Q: Which surface of the target does this antibody cover?

A: The target is the ubiquitin-like modifier HUB1 from Hypocreales. The antibody Fv covers a helix, its flanking loops and the neighbouring strands near the N-terminus. All structures and binding changes here are computed predictions, not measurements.

Q: Here is the target: MIIVHVNDRLGTKSAIPCLPSDTVGQFKLMIAARIGREAGQIMLRRQGERPFKDHITLEDYGISNGVQLDLEVDTGD

And the starting antibody: VH: QVQLVQSGAEVKKPGASVKVSCKAFGYTFTRHLMHWVRQAPGQGLEWVGWILPGAALTRYAQKFQGRVTMTRDTSISTAYMELSRLRSDDTAVYYCARGAQGISFDALDYWGQGTMVTVSS VL: DIQMTQSPSSVSASVGDRVTIACQASQSISNNLNWYQQRPGKAPQLLIYKASSLQSGVPSRFSGSGSGTDFTLTINSLQPEDFATYYCQQDLWEPLTFGGGTKLEIK

The predicted pose of the binder on its target:
Amino acid sequence: MIIVHVNDRLGTKSAIPCLPSDTVGQFKLMIAARIGREAGQIMLRRQGERPFKDHITLEDYGISNGVQLDLEVDTGD
Amino acid sequence: QVQLVQSGAEVKKPGASVKVSCKAFGYTFTRHLMHWVRQAPGQGLEWVGWILPGAALTRYAQKFQGRVTMTRDTSISTAYMELSRLRSDDTAVYYCARGAQGISFDALDYWGQGTMVTVSS
Amino acid sequence: DIQMTQSPSSVSASVGDRVTIACQASQSISNNLNWYQQRPGKAPQLLIYKASSLQSGVPSRFSGSGSGTDFTLTINSLQPEDFATYYCQQDLWEPLTFGGGTKLEIK
Repeated sequence: MIIVHVNDRLGTKSAIPCLPSDTVGQFKLMIAARIGREAGQIMLRRQGERPFKDHITLEDYGISNGVQLDLEVDTGD
Repeated sequence: QVQLVQSGAEVKKPGASVKVSCKAFGYTFTRHLMHWVRQAPGQGLEWVGWILPGAALTRYAQKFQGRVTMTRDTSISTAYMELSRLRSDDTAVYYCARGAQGISFDALDYWGQGTMVTVSS
Repeated sequence: DIQMTQSPSSVSASVGDRVTIACQASQSISNNLNWYQQRPGKAPQLLIYKASSLQSGVPSRFSGSGSGTDFTLTINSLQPEDFATYYCQQDLWEPLTFGGGTKLEIK
């Protein structure tokens, strides 16, 4: 079990418990359930990098306990 | 208004399985975590796990891993918790409880009425 | 796992009293602390979330405070309906864990 921090563009910081073996897609589902969004509306990245791919695990991206990620929510076009 | 309605009391023998249902009303069932929490007679509260009904994604407390299965039927907004290989110390009231929404907490804002499961020889 | 320790395990008080219940986490949980009330024979009900935020419909005589490891639930001017068992719960780490409860009894 690790804690990953997600920061939105409004400056809100949140701590999300997860497993290193969770895929990014699974992690987005957990975030979406907690913030009342659809997982397809959520993008995650490290600053200056391309958005993470859903099928890759957190550990394969080197995401470990205490890592901070940028959360972007697409509210529609 | 949000309401969670659970199935009736069960009496089981050691070694059997039990499946408890929790029907949700008054909110979008698929968008909230559904937690299961139990309370042995005269005891405190113990978290069993959660299911995300929209994706059938589950997480179980390690203590229950291998004995618990959480499922759902989204067409009737109903979550299920099945516990197998029952033993006498599984005797408890089992609650379903909805996860609140807000990015940074997992508060349980609405609870079912509870289902008493008695395991006796 | 994070262990949650409540004190006292029980308290006797009179209507109108101010009651304080403590909850301590075995390691820092920031403000990821919730409080529940459970009346006899009933399901728990959420009172306080995020350490100090009052759930909708909960009377203002209830308040929560603290962060890190030490948290407090306070009931000002105790009412007859407040005689119940109170649980704290942390939601930072899985498994979610509850305190052992504090039973509030009429004196």

How do they meet?

A: Antibody residues carry HC or LC for heavy or light chain, numbered sequentially along each; unprefixed residues are the target's. CDR-H1 and CDR-H2 lie against the helix at Q26, L29, M30 and A33, with salt bridges to D22 and E38 on either side. CDR-H3 gathers around R34, and CDR-L3 covers M1 to I3.

Q: HC D106 in CDR-H3 forms a salt bridge with R34. What happens to binding with HC D106N?

A: It probably improves, and this becomes the running best. The asparagine only grazes R34, and LC E94 also loses its bridge to it, but HC I103 gains a backbone hydrogen bond there. Backbone fit may matter more here than charge pairing.

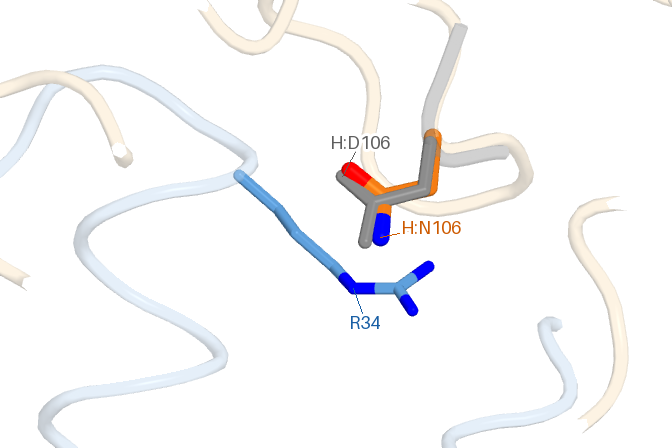
HC D106N beside R34, with the old side chain gray, the new one orange and target residues blue. The close-ups each come from a single predicted structure, whose polar contacts are dashed; the text follows the consensus of the predictions, so the two can differ.

Q: Next door, HC F105 just brushes R34. Does HC F105Q improve, impair or maintain binding?

A: It likely impairs it greatly. Glutamine skims M30, A33 and R34, while HC L33, HC Q101 and HC I103 each lose packing. The ring may brace the surrounding loops despite touching little itself.

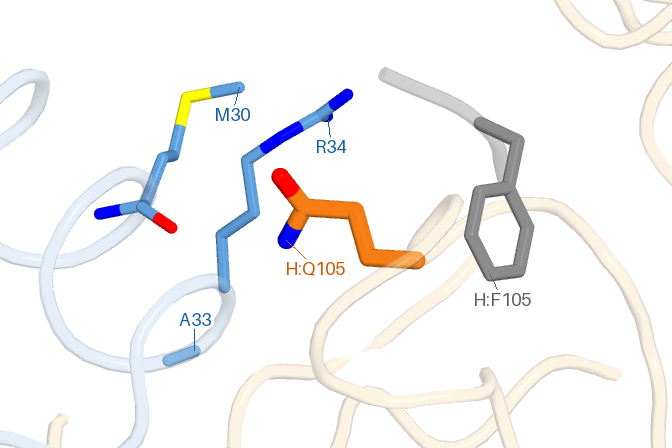
HC F105Q near M30, A33 and R34, with the old binder laid onto the new pose.

Q: HC R31 in CDR-H1 pairs with E38 and hydrogen-bonds to the G36 backbone. Is the effect of HC R31G on affinity positive, negative or null?

A: Negative, by prediction. Glycine loses both interactions and barely reaches A33. The long, positive side chain seems to secure the loop beyond the helix.

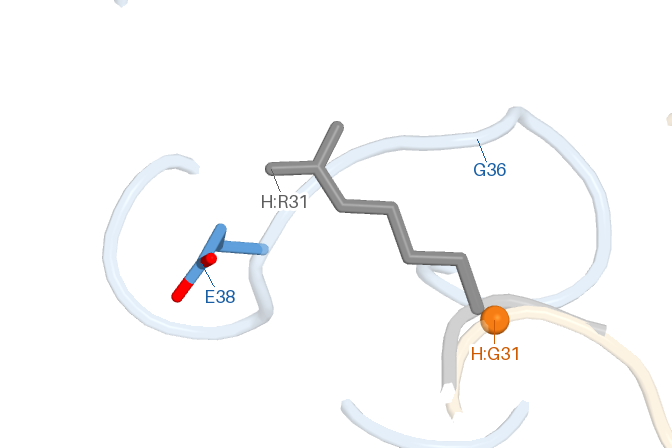
HC R31G with G36 and E38.

Q: LC W93 in CDR-L3 rests on M1, I2 and I3. Does LC W93L weaken or strengthen the grip?

A: It weakens the predicted grip sharply. Leucine retains M1 and I3 but loses I2, and heavy-chain contacts shift too. It is probably too small to replace tryptophan's broad face.

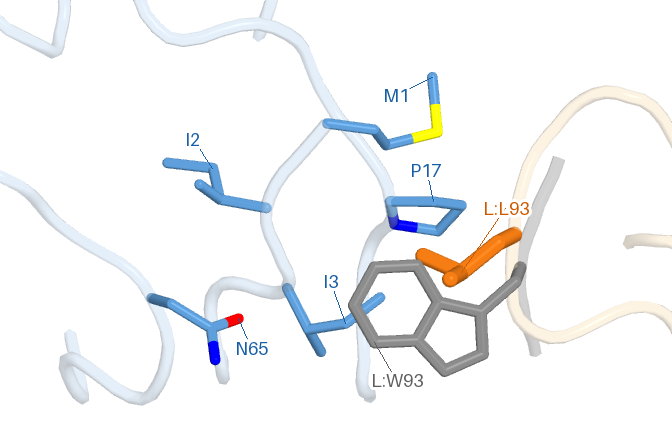
LC W93L among M1, I2, I3, P17 and N65.

Q: HC I103 in CDR-H3 nestles against V6, S14 and I35, with a backbone hydrogen bond to R34. Is HC I103E a risk to binding, or not?

A: No, it is predicted to enhance binding, and it joins HC D106N in the running best. Glutamate makes no lasting contact, but HC F105 now presses on A33 and R34, and HC Q101 hydrogen-bonds to the A33 backbone. The benefit may come from the loop resettling.

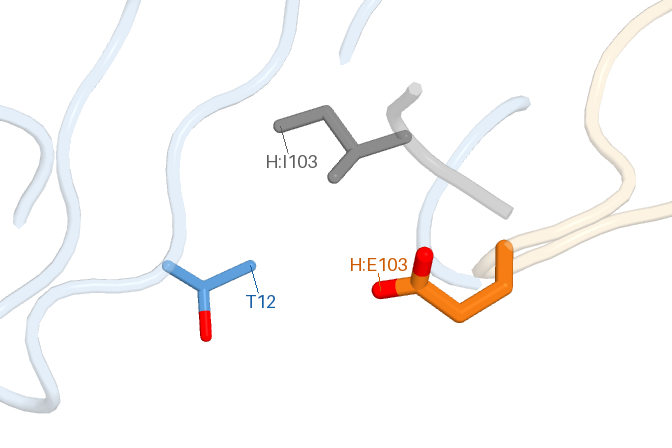
HC I103E near T12, with the old binder laid onto the new pose.

Q: HC Q101 bonds to A33 and lies against it and R34, HC A107 in the same loop has no steady contact, and LC W93 covers M1 to I3. Which direction does binding move with HC Q101R/HC A107V/LC W93L?

A: Steeply downward in the prediction, with no reliable placement of the antibody. LC W93L is a plausible contributor, given its effect alone, but the changes cannot be separated here.

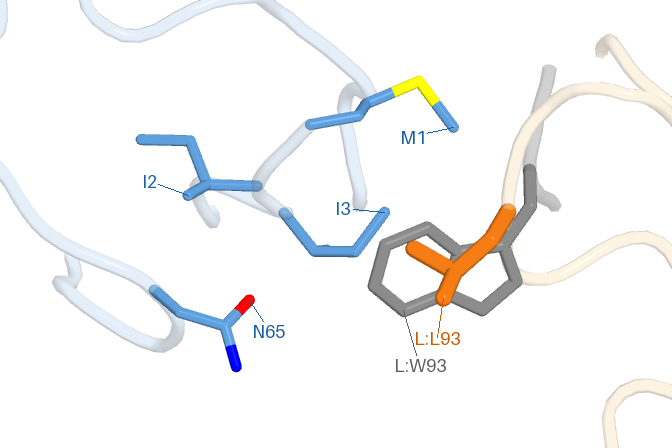
LC W93L with M1, I2, I3 and N65.

Q: In the running best, HC F105 sits against A33 and R34. What happens to binding with HC F105Y?

A: It probably improves, and the change is kept. Tyrosine contacts S14 and R34 and hydrogen-bonds to the A15 backbone. HC N106 gains a hydrogen bond to R34, while LC E94 regains its salt bridge and its contact with P17. The added hydroxyl plausibly ties the ring to the strand's edge.

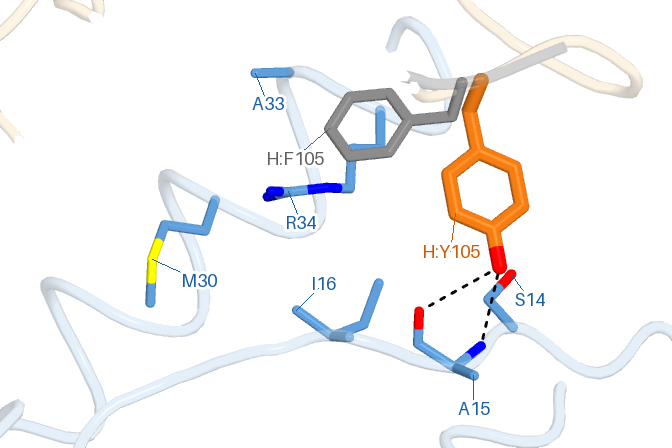
HC F105Y amid S14, A15, I16, M30, A33 and R34.

Q: HC E103 still has no steady partner. Does the reversal HC E103I improve, impair or maintain binding?

A: It likely impairs it severely. Isoleucine meets T12 and I35, but HC Y105 loses S14 and its bond to A15, and HC N106 loses its bond to R34. In this setting, isoleucine and tyrosine may favor different loop arrangements.

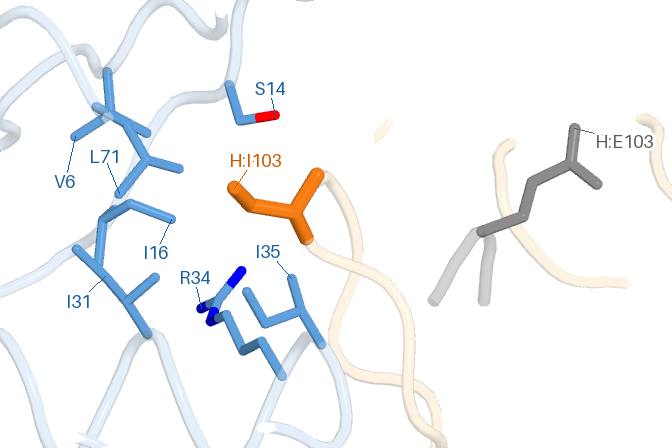
HC E103I near V6, S14, R34 and I35, with the old binder laid onto the new pose.

Q: HC A56 in CDR-H2, like HC E103, has no stable contact, while HC Y105 engages S14, A15 and R34. Is the effect of HC A56G/HC E103I/HC Y105F positive, negative or null?

A: The computed effect is negative. HC I103 recovers V6, S14, I35 and its backbone bond to R34, but HC F105 only brushes R34, and HC Q101 and HC N106 lose hydrogen bonds. The restored packing apparently does not cover those losses.

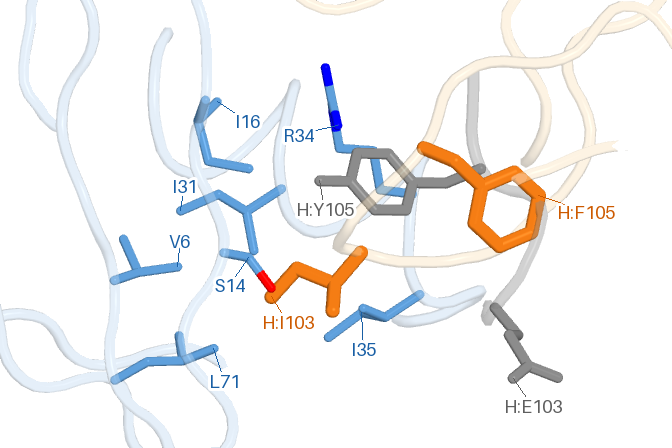
HC E103I/HC Y105F near V6, S14, R34 and I35, with the old binder laid onto the new pose.

Q: HC L33 in CDR-H1 leans on the target's A33. Does HC L33F weaken or strengthen the grip?

A: Neither; the modelled grip is essentially unchanged, so the running best stands. The larger ring spans M30, A33 and R34, but LC E94 loses its salt bridge to R34, perhaps cancelling the gain.

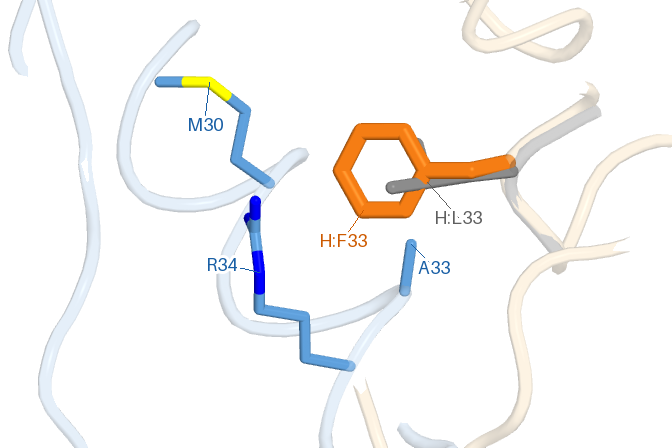
HC L33F against the target's M30, A33 and R34.

Q: So HC L33 still touches A33, and HC A56 and HC E103 touch nothing steadily. Is HC L33F/HC A56G/HC E103I a risk to binding, or not?

A: No, binding is expected to improve, and all three enter the running best. HC F33 covers M30 and A33, while HC I103 settles against V6, S14 and I35 with its backbone bond to R34. HC L52 shifts from A33 to M30, and HC Q101 lets go of A33. HC G56 has no steady contact, though its flexibility might help CDR-H2 adjust. Neither of the other changes helps alone, and the glycine is untested alone, so the credit belongs to the combination.

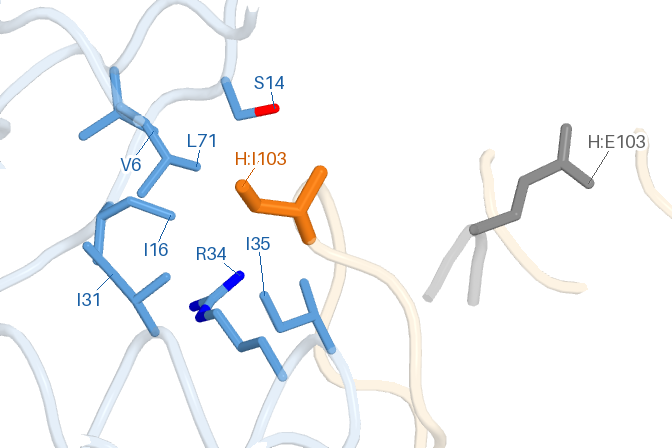
HC E103I near V6, S14, R34 and I35, with the old binder laid onto the new pose.

Q: HC L52 in CDR-H2 now lies on L29 and M30. Which direction does binding move with HC L52Q?

A: Far downward, as modelled. Glutamine contacts A33 instead, and HC Q101 loses its packing against R34. A polar amide probably suits this greasy helix face poorly.

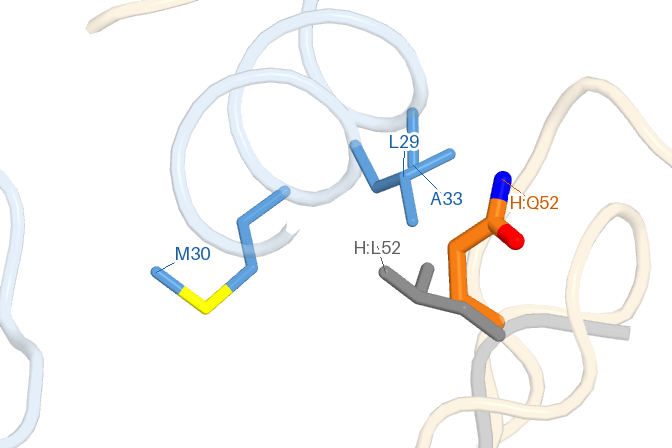
HC L52Q beside L29, M30 and A33.

Q: HC Q101 rests against R34 and G36 at the helix's end. What happens to binding with HC Q101G?

A: It probably deteriorates badly. Glycine hardly reaches A33 and R34, and HC I103 loses V6 and its backbone bond. Removing the side chain likely costs direct packing and loosens CDR-H3 as well.

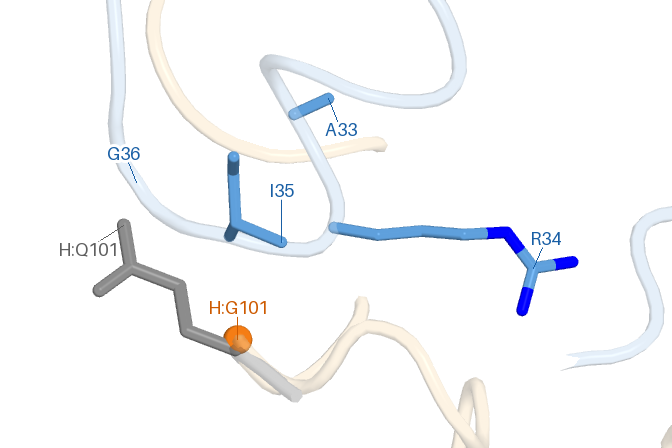
HC Q101G with A33, R34, I35 and G36.

Q: HC R59 in CDR-H2 lies along L19 and forms a salt bridge with D22. Does HC R59A improve, impair or maintain binding?

A: It likely impairs it greatly. No trustworthy pose emerges, so new contacts are unknown. Alanine has neither the reach nor the charge of arginine, which suggests an anchor is lost.

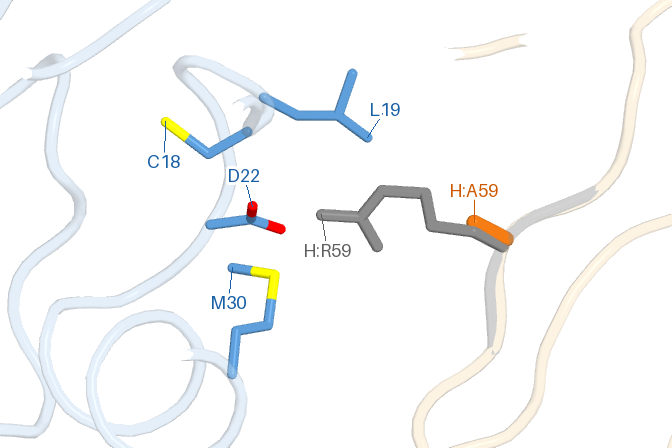
HC R59A near C18, L19, D22 and M30, with the variant laid onto the earlier design's pose.

Q: HC F33 covers M30 and A33, HC N106 grazes R34, and LC W93 spans M1 to I3. Is the effect of HC F33L/HC N106D/LC W93F positive, negative or null?

A: Strongly negative, by prediction, and the pose is too uncertain to read. Shrinking two hydrophobic side chains while restoring a charge may disturb several patches, but no single change can be blamed.

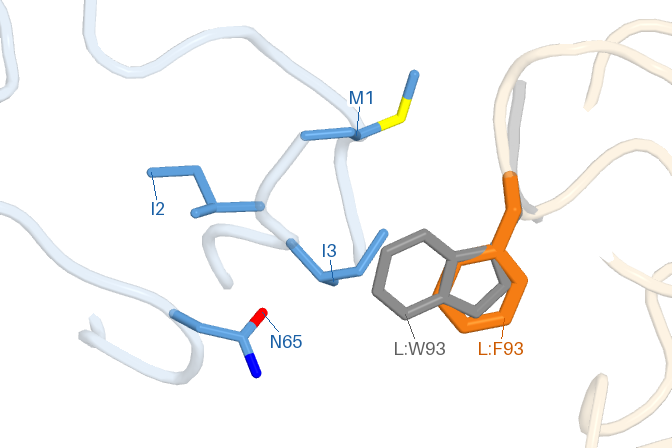
LC W93F with M1, I2, I3 and N65.

Q: HC S104 in CDR-H3 lightly touches S14 and R34. Does HC S104R weaken or strengthen the grip?

A: It weakens the expected grip. Arginine only skims T12, K13, S14 and R34, while HC Q101 loses G36 and HC I103 loses V6. A bulky positive group near K13 and R34 may push the loop out of place.

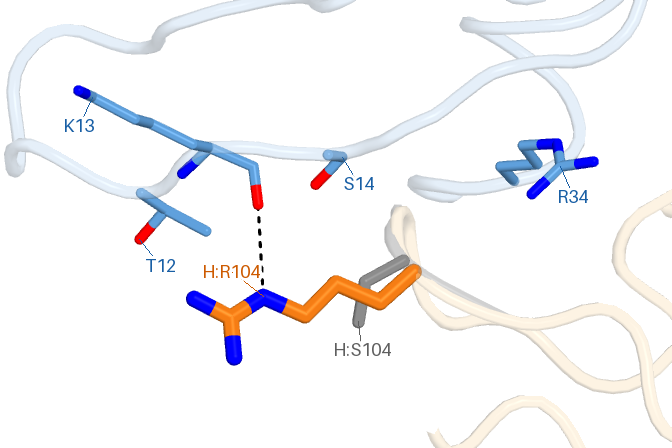
HC S104R beside T12, K13, S14 and R34.

Q: LC W93 still lies across M1, I2 and I3. Is LC W93R a risk to binding, or not?

A: Yes, binding is predicted to worsen. Arginine holds only I3. Its flexible, charged side chain is probably a poor substitute for a flat ring on this nonpolar patch.

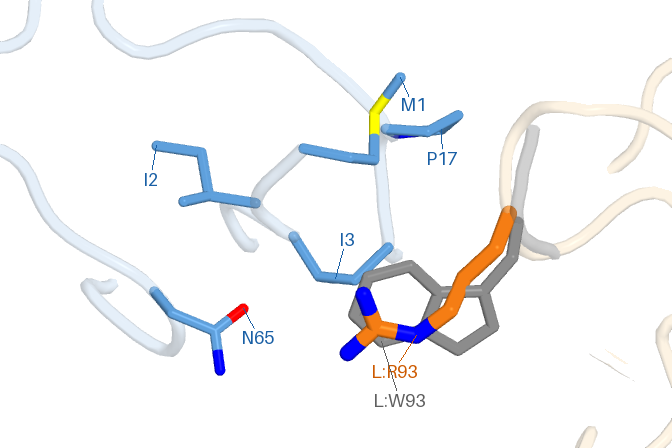
LC W93R among M1, I2, I3, P17 and N65.

Q: Which design is best overall?

A: The one carrying HC L33F/HC A56G/HC F105Y/HC D106N, with HC I103 back as it begins. Its predicted binding is far better than the start's, and its interface is modelled with confidence. HC G56, HC Y105 and HC N106 make no firm target contacts in it, so contacts explain the gain only partly.

Its sequence is: VH: QVQLVQSGAEVKKPGASVKVSCKAFGYTFTRHFMHWVRQAPGQGLEWVGWILPGAGLTRYAQKFQGRVTMTRDTSISTAYMELSRLRSDDTAVYYCARGAQGISYNALDYWGQGTMVTVSS VL: DIQMTQSPSSVSASVGDRVTIACQASQSISNNLNWYQQRPGKAPQLLIYKASSLQSGVPSRFSGSGSGTDFTLTINSLQPEDFATYYCQQDLWEPLTFGGGTKLEIK

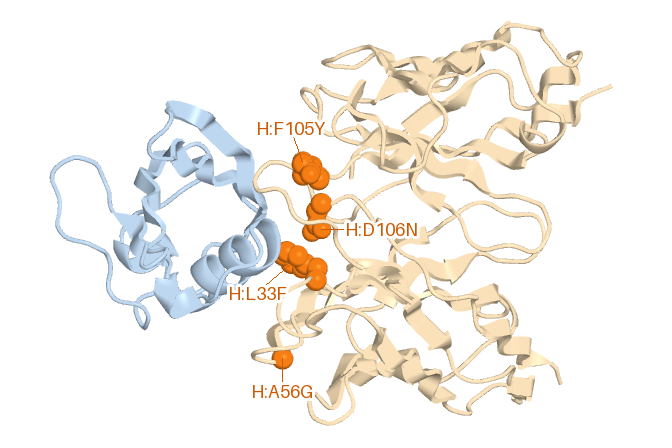
The whole final complex, with the target pale blue, the binder pale orange and side chains that differ from the start as orange spheres.

Q: What does this target want from a binder?

A: The predictions favor hydrophobic side chains on the helix face of L29, M30 and A33, supplied by HC F33, HC W50 and HC L52. They favor positive partners on either side, HC R59 for D22 and HC R31 for E38, and the broad ring of LC W93 over M1 to I3.

Around R34, they favor backbone hydrogen bonds from HC G102 and HC I103, packing from HC Q101, neutral asparagine over aspartate at HC 106, and an aromatic ring, preferably tyrosine, at HC 105. Isoleucine at HC 103 reaches V6, S14 and I35, but comes out ahead of glutamate only alongside HC F33 and HC G56, so these positions are best judged together.

They disfavor stripping the side chains from HC R31, HC R59 or HC Q101, putting glutamine at HC 52 or HC 105, placing arginine at HC 104, and exchanging LC W93 for leucine or arginine.